User: How does a nanobody grip a patch of β-strands and loops crowded with arginines, whose long, charged side chains are costly to take out of water? The target is a ferrous iron transporter FeoA-like domain-containing protein from Acidobacteriota.

Target sequence: MADSSTPVRLSQLRAGARARVHAADLAPEDTALLRAIGLTDRCVVRVCKAGEPCIVQVRATRIGLSGLVAGGIFVIPESLG

Starting nanobody: QVKLEESGGGLVQAGGSLRLSCAASGSLSSIETVGWFRQAPGKEREFVADILISDDSTYYADSVKGRFTIYRDNYKNTVYLQMNSLKPEDTAVYYCNADDLIEDLAYWGQGTQVTVSS

This is the structural model for those sequences.
């Protein structure tokens, strides 16, 4: 089913959402830091808390992102089962 | 394969308490998060609370913060949701959820009905 393949900003997702990272439009310093902690292309993230800050889970780690940083990460949302 | 079995739902008057249980079995070593979602009739399934297996850190939806507590018993592979000060707005089917984000796998229980009468 072609439910959604359109990227949205990570900052637009609600708590509990799962999404696959599509791209980042961030300063190189921020991008490098996120990659170092595992937020890489095609990884699956889970939103734990929406808003400011946006708390996401990457593998077994939870990461707080500012609204600006979360707004610069584009993801493809996955359906809840 | 992971199986989740919820229990503890029921009918309760507003202001009352219930404790939901989610017993997990199967190949649990890759499960990173266990949590609860709920769905009221005609509404989308919404996040309630979760707990990260590695460090027991927890997050709650704003609508339940301060009233609900999630915790677990590692020995029994069971996660609990203590629900206090229940409101009619909490009426829903509550689903246990377990995530393996590396394999991109999500597991769901069958759901347990919670009904809060005014």

Model: It has to repay the lost hydration with contacts of its own. Every structure and change in binding described here is predicted, not measured. Each trial edits the parent sequence, the best binder so far, and is compared with it. Numbering is sequential along each chain, not by an antibody scheme.

User: Does Ile51→Tyr with Ser57→Gly improve binding, or is it a liability?

Model: It's a predicted liability. Both CDR2 residues only graze target Arg62, and the variant has no reliable bound pose. Such faint contacts don't explain the loss.

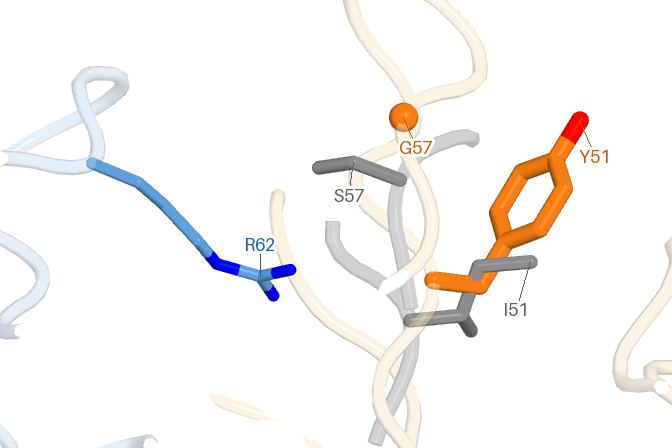
Ile51→Tyr and Ser57→Gly near target Arg62, with old side chains gray, new ones orange and target residues blue. Throughout, dashed lines are the polar contacts of just the one model drawn; the text goes by what most predictions agree on, which may be fewer bonds.

User: Gain, loss or no change from Ser57→Tyr and Asp104→Thr?

Model: A large predicted loss, with no convincing pose. In CDR3, Asp104 forms salt bridges to target Arg18 and Arg20 and rests against Val44, despite the target's nearby Glu78. Removing its charge is a plausible cause, though the bulk of Tyr57 may contribute.

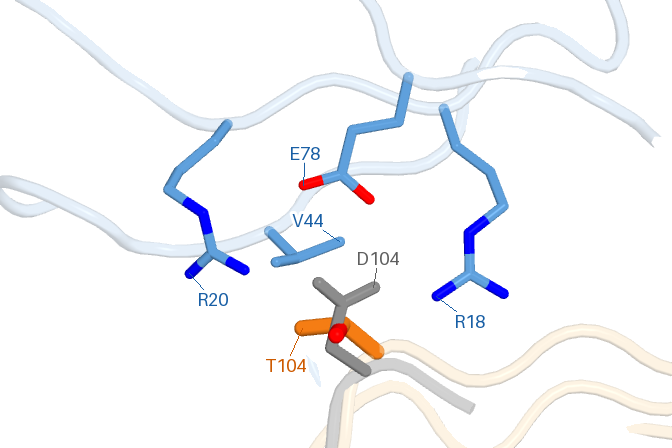
Asp104→Thr with target Arg18, Arg20, Val44 and Glu78.

User: After Glu32→Thr and Asn97→Asp, does the nanobody bind more or less avidly?

Model: More avidly, the prediction says, and both edits carry forward. Asn97 in CDR3 only brushes target Arg46, whereas the similarly sized aspartate makes a salt bridge to it. In CDR1, position 32 stays against target Arg59, and Thr33 gains contact with target Arg46. The new charge pair may help, but neither edit is tested alone.

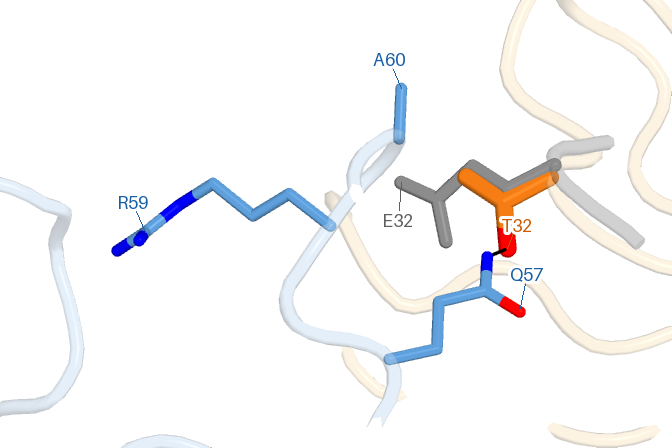
Glu32→Thr with target Gln57, Arg59 and Ala60.

User: Are Asp50→Ala and Ser54→Ala an improvement or a liability?

Model: A severe liability in the model, which finds no dependable pose. In CDR2, Asp50 pairs with target Arg46 and Arg62, while Ser54 hydrogen-bonds to the backbone of target Ala60. Alanine's methyl group can do neither job.

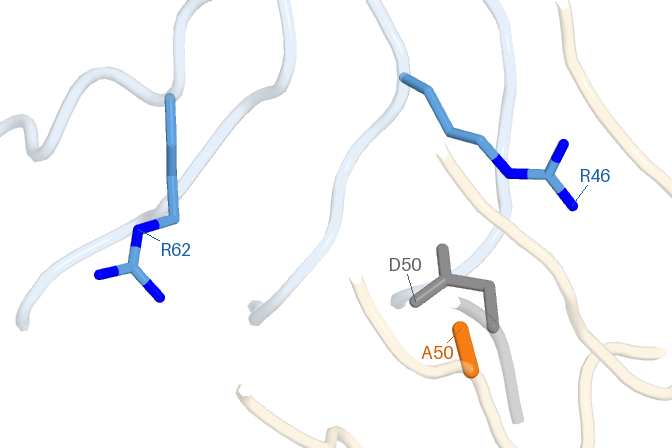
Asp50→Ala with target Arg46 and Arg62.

User: Gain or loss from Ile51→Arg and Leu101→Met?

Model: A large computed loss, leaving the pose uncertain. Leu101 in CDR3 lies against target Val44 and Gln57, where flexible methionine may settle less well. Arg51 could also bring positive charge near target Arg62.

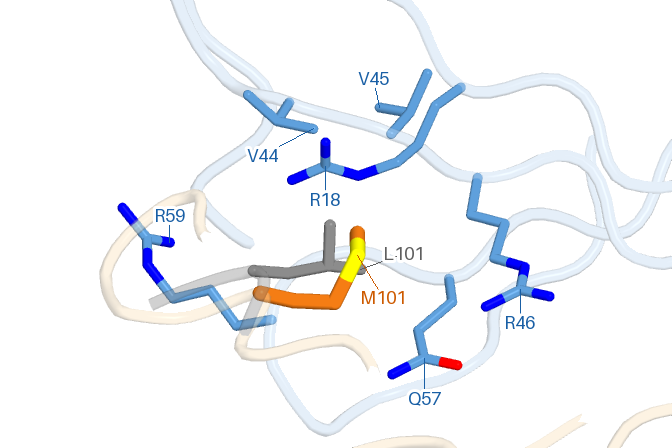
Leu101→Met with target Arg18, Val44, Arg46, Gln57 and Arg59.

User: Is binding tighter or weaker after Thr32→Phe and Leu52→Ile?

Model: Much weaker, by prediction, and no trustworthy complex emerges. Thr32 touches target Arg59, and Leu52 in CDR2 fits against target Gln57, Ala60 and Arg62. A large ring and a branch closer to the backbone may crowd this area.

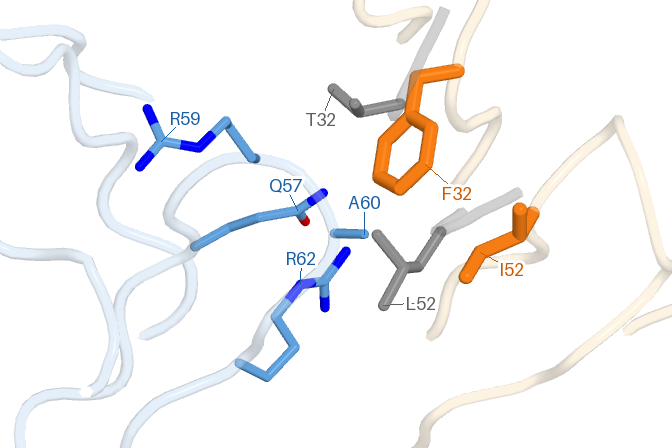
Thr32→Phe and Leu52→Ile with target Gln57, Arg59, Ala60 and Arg62.

User: Do Ile51→Gln, Leu101→Ser and Leu105→Val help or hurt?

Model: They are predicted to hurt. Position 101 trades target Val44 and Gln57 for Arg59, while positions 51 and 105 remain marginal. Binder Thr33 also loses target Arg46, and binder Asp104 loses its salt bridge to target Arg18, suggesting that the loops shift.

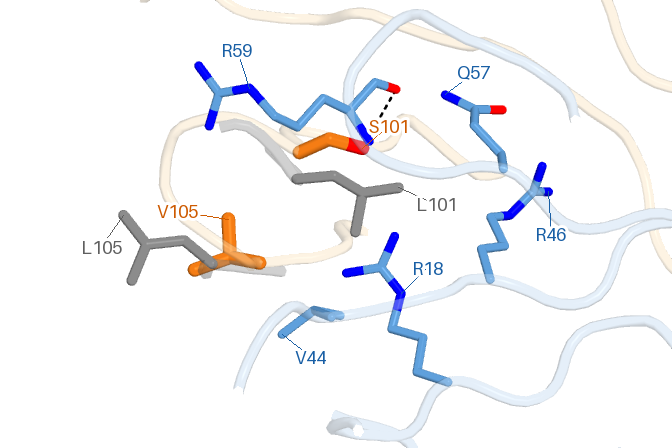
Leu101→Ser and Leu105→Val with target Arg18, Val44, Arg46, Gln57 and Arg59.

User: Gain, loss or no change from Thr33→Ser and Leu52→Ala?

Model: A predicted gain, so both join the parent sequence. Ser33 gives up a hydrogen bond to target Gln57, and Ala52 keeps only target Arg62. However, backbone hydrogen bonds appear from binder Thr32 to target Gln57 and from binder Ser57 to target Arg62. Smaller side chains may let the main chain settle closer.

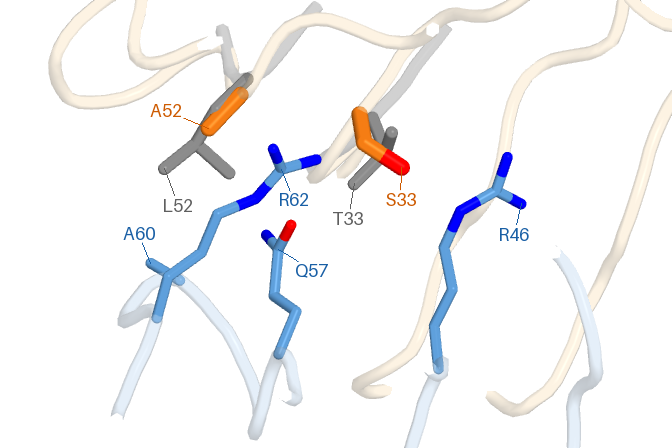
Thr33→Ser and Leu52→Ala with target Arg46, Gln57, Ala60 and Arg62.

User: With Asp50→Glu and Asp97→Ile, does it bind more or less avidly?

Model: Far less avidly in the model, with no reliable pose. Both aspartates pair with target Arg46, and Asp50 also with target Arg62. Isoleucine removes a charge, while glutamate's extra methylene may misplace the other.

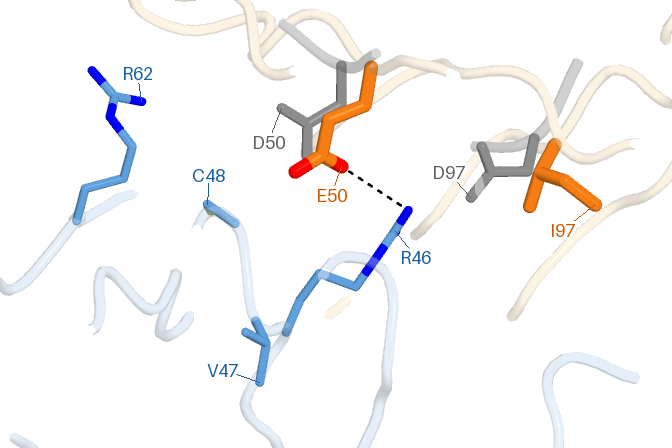
Asp50→Glu and Asp97→Ile with target Arg46, Val47, Cys48 and Arg62.

User: Does Thr32→Ser with Asp97→Asn improve binding, or is it a liability?

Model: Neither; it's predicted to be about neutral, and the parent sequence stays. Position 97 loses its salt bridge to target Arg46, but hydrogen bonds form from binder Ser33 to that arginine, and from binder Ser32 and Trp108 to the target backbone at Arg59 and Leu80, respectively. These may compensate.

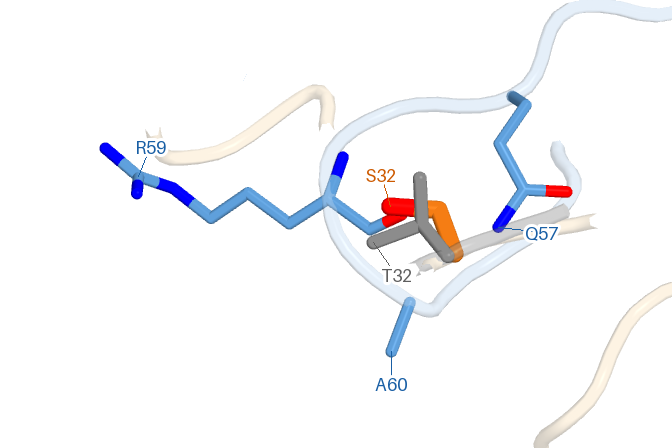
Thr32→Ser with target Gln57, Arg59 and Ala60.

User: Gain or loss from Thr32→Asn and Asp100→Asn?

Model: A large modelled loss, without a credible pose. Thr32 engages target Gln57 and Arg59, while Asp100 in CDR3 only skims target Arg18. Poorer fit or reduced negative charge could matter, but the contacts don't settle it.

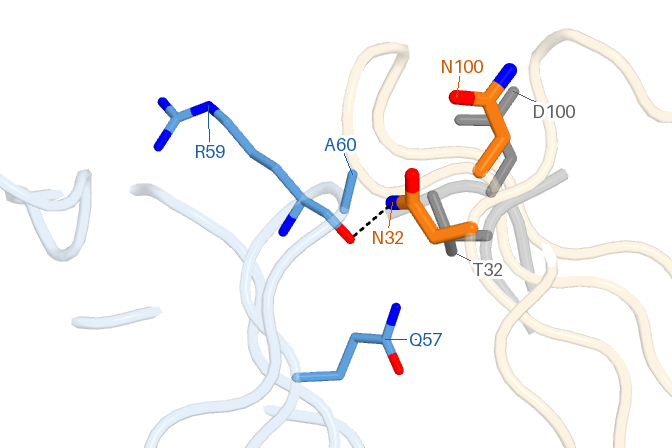
Thr32→Asn and Asp100→Asn with target Gln57, Arg59 and Ala60.

User: After Thr32→Glu, Ile102→Ser and Ala106→Gln, is binding more or less avid?

Model: More avid, as computed, and all are kept. Glu32 retains the backbone bond to target Gln57 and touches target Ala60 as well as Arg59. In CDR3, the longer Gln106 lies against target Arg18, while Ser102 mostly releases target Arg59. Binder Asp99 loses packing against target Arg46 but keeps their salt bridge. The added contacts seem to outweigh the lost ones.

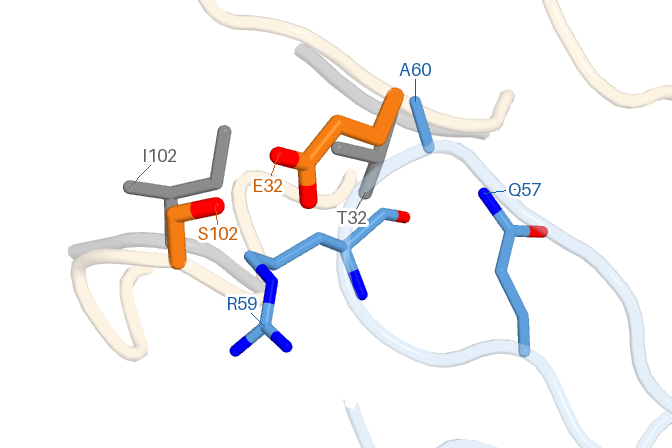
Thr32→Glu and Ile102→Ser with target Gln57, Arg59 and Ala60.

User: Are Ser33→Thr, Ala52→Asn and Asp97→Asn a benefit or a liability?

Model: A major predicted liability. Thr33 touches target Gln57 and Asn52 bonds to the backbone of target Ala60, but binder Glu32 and Ser57 lose their backbone hydrogen bonds. Asn97 holds target Arg46 by a hydrogen bond instead of a salt bridge. This fits the idea that bulk at 33 and 52 holds the main chain away.

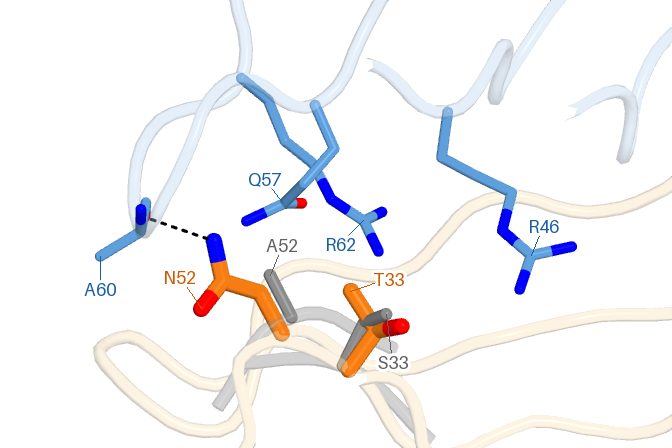
Ser33→Thr and Ala52→Asn with target Arg46, Gln57, Ala60 and Arg62.

User: Gain, loss or no change from Asp97→Glu and Asp99→Pro?

Model: A large loss is expected. Glu97 still pairs with target Arg46, but proline removes the salt bridges from CDR3's Asp99 to target Arg18 and Arg46. Binder Asp50 also loses its bridge to Arg46, and the backbone bonds of binder Glu32 and Ser57 disappear. New contacts with target Arg18 and Leu80 apparently cannot compensate.

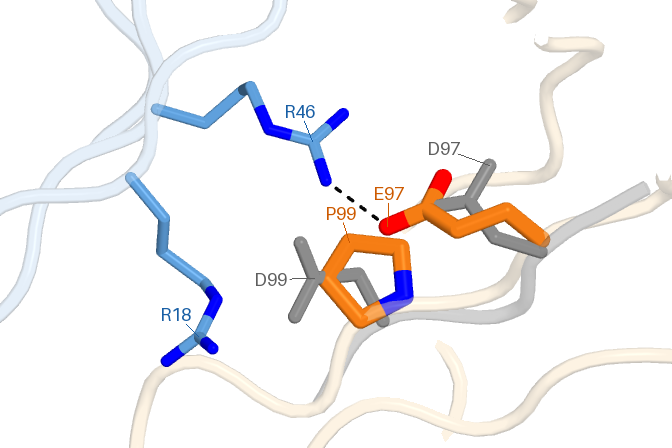
Asp97→Glu and Asp99→Pro with target Arg18 and Arg46.

User: Is binding stronger or weaker with Ser54→Pro, Asp99→Tyr and Ser102→Arg?

Model: Far weaker, by prediction, with no settled pose. The edits remove the hydroxyl that bonds to target Ala60 and the carboxylate that pairs with target Arg18 and Arg46, and add positive charge near target Arg59. Any could contribute.

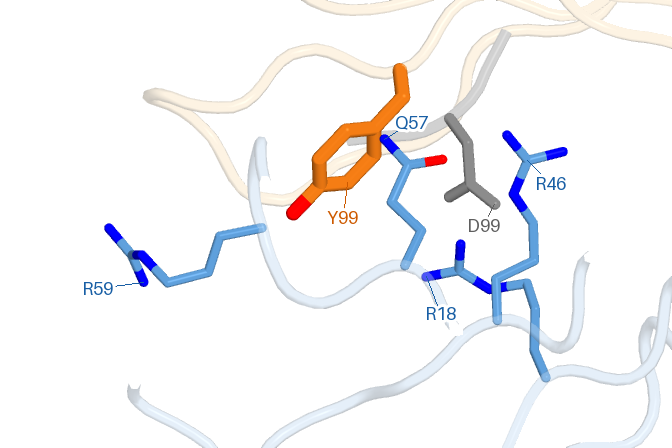
Asp99→Tyr with target Arg18, Arg46, Gln57 and Arg59.

User: Does Ser33→Glu with Asp99→Tyr help or hurt?

Model: It hurts badly in the model, which cannot place the binder reliably. Tyrosine again cannot replace Asp99's salt bridges. An acid at 33 brings no rescue, perhaps because glutamate is too large where serine only grazes target Arg46, Gln57 and Arg62.

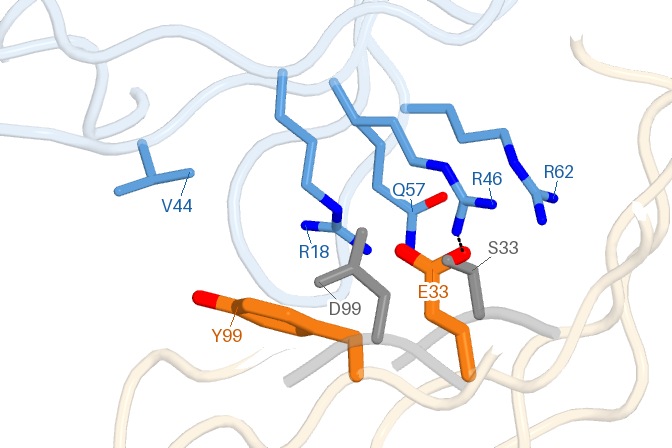
Ser33→Glu and Asp99→Tyr with target Arg18, Val44, Arg46, Gln57 and Arg62.

User: Gain or loss from Gly35→Ser, Tyr59→Thr and Asp99→Leu?

Model: A large predicted loss, with no clear pose. Tyr59 in CDR2 spreads over target Cys48, Lys49, Ile55 and Arg62, which threonine is probably too small to cover. Leu99 lacks the charge, and Ser35 adds bulk in CDR1 near target Arg46, so the causes can't be separated.

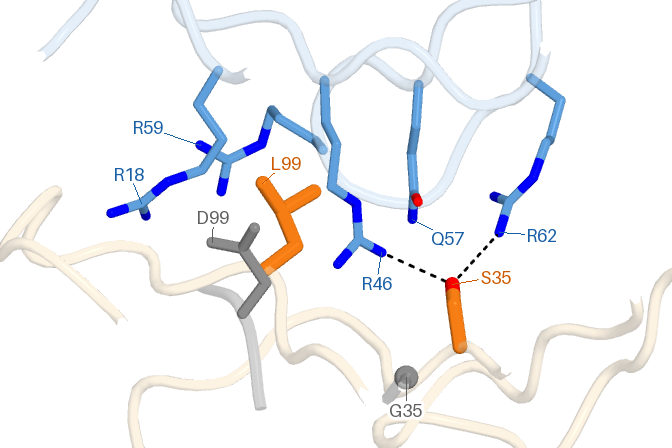
Gly35→Ser and Asp99→Leu with target Arg18, Arg46, Gln57, Arg59 and Arg62.

User: After Ser57→Gln and Tyr59→Ile, does it bind more or less avidly?

Model: Much less avidly, as modelled. Position 57 loses its backbone bond to target Arg62. Ile59 still touches target Cys48, Ile55 and Arg62 but misses Lys49, so a flat ring may suit this patch better.

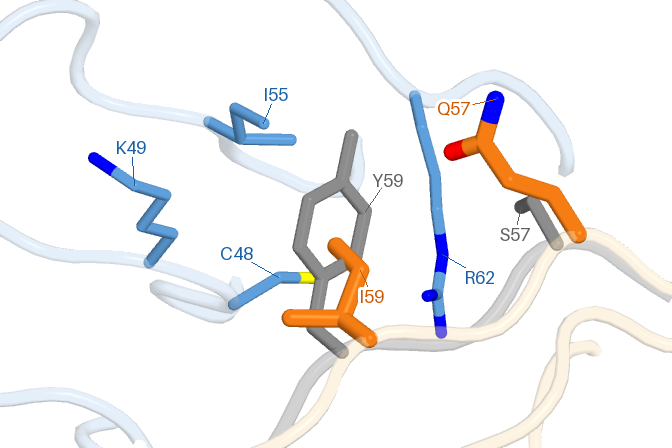
Ser57→Gln and Tyr59→Ile with target Cys48, Lys49, Ile55 and Arg62.

User: Do Glu32→Tyr, Asp97→Glu and Asp100→Trp improve binding, or are they a liability?

Model: A severe predicted liability. Tyr32 and Glu97 keep the existing contacts, while Trp100 finds no stable partner. Binder Asp104 leaves target Val44, and binder Leu101 gains target Arg59. These modest shifts don't explain so large a loss, though reduced negative charge might.

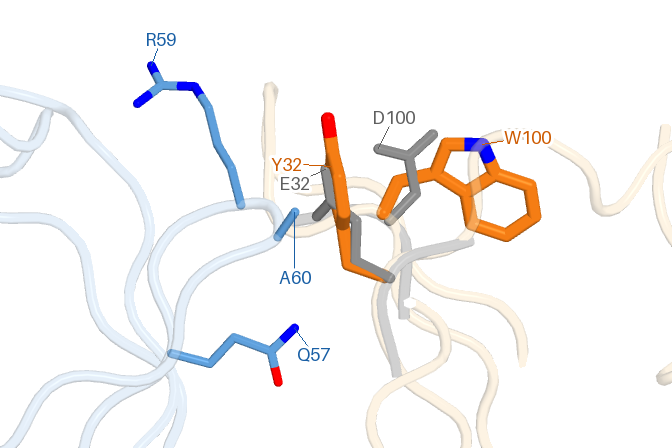
Glu32→Tyr and Asp100→Trp with target Gln57, Arg59 and Ala60.

User: Which design comes out best?

Model: The one carrying Thr33→Ser, Leu52→Ala, Asn97→Asp, Ile102→Ser and Ala106→Gln, with Glu32 restored. It is predicted to bind far better than the start, through a confidently modelled interface.

Final nanobody: QVKLEESGGGLVQAGGSLRLSCAASGSLSSIESVGWFRQAPGKEREFVADIAISDDSTYYADSVKGRFTIYRDNYKNTVYLQMNSLKPEDTAVYYCDADDLSEDLQYWGQGTQVTVSS

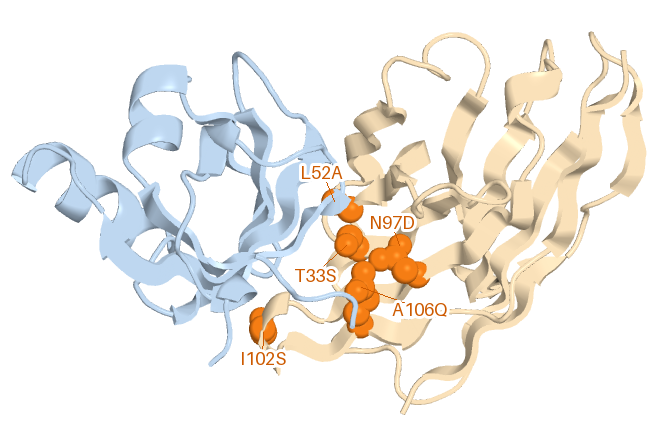
The final complex, with the target pale blue, the binder pale orange and side chains that differ from the start as orange spheres.

User: What does this target want from a binder?

Model: The predictions favor well-placed carboxylates: binder Asp50 for target Arg46 and Arg62, Asp99 for target Arg18 and Arg46, and Asp104 for target Arg18 and Arg20. Binder Asp97 adds a bridge to target Arg46, though it appears replaceable in one setting.

They also favor small side chains at binder positions 33 and 52, which seem to permit backbone hydrogen bonds from Glu32 and Ser57. Around these, binder Tyr59 covers the target's Cys48 and Ile55 patch, Ser54 offers a hydroxyl to target Ala60, Leu101 lies against target Arg46 and Gln57, and Gln106 reaches target Arg18.

They disfavor removing the main acids, adding arginines, enlarging positions 33 and 52, or replacing Tyr59 and Leu101. Because every trial combines edits, each single-position preference remains an inference.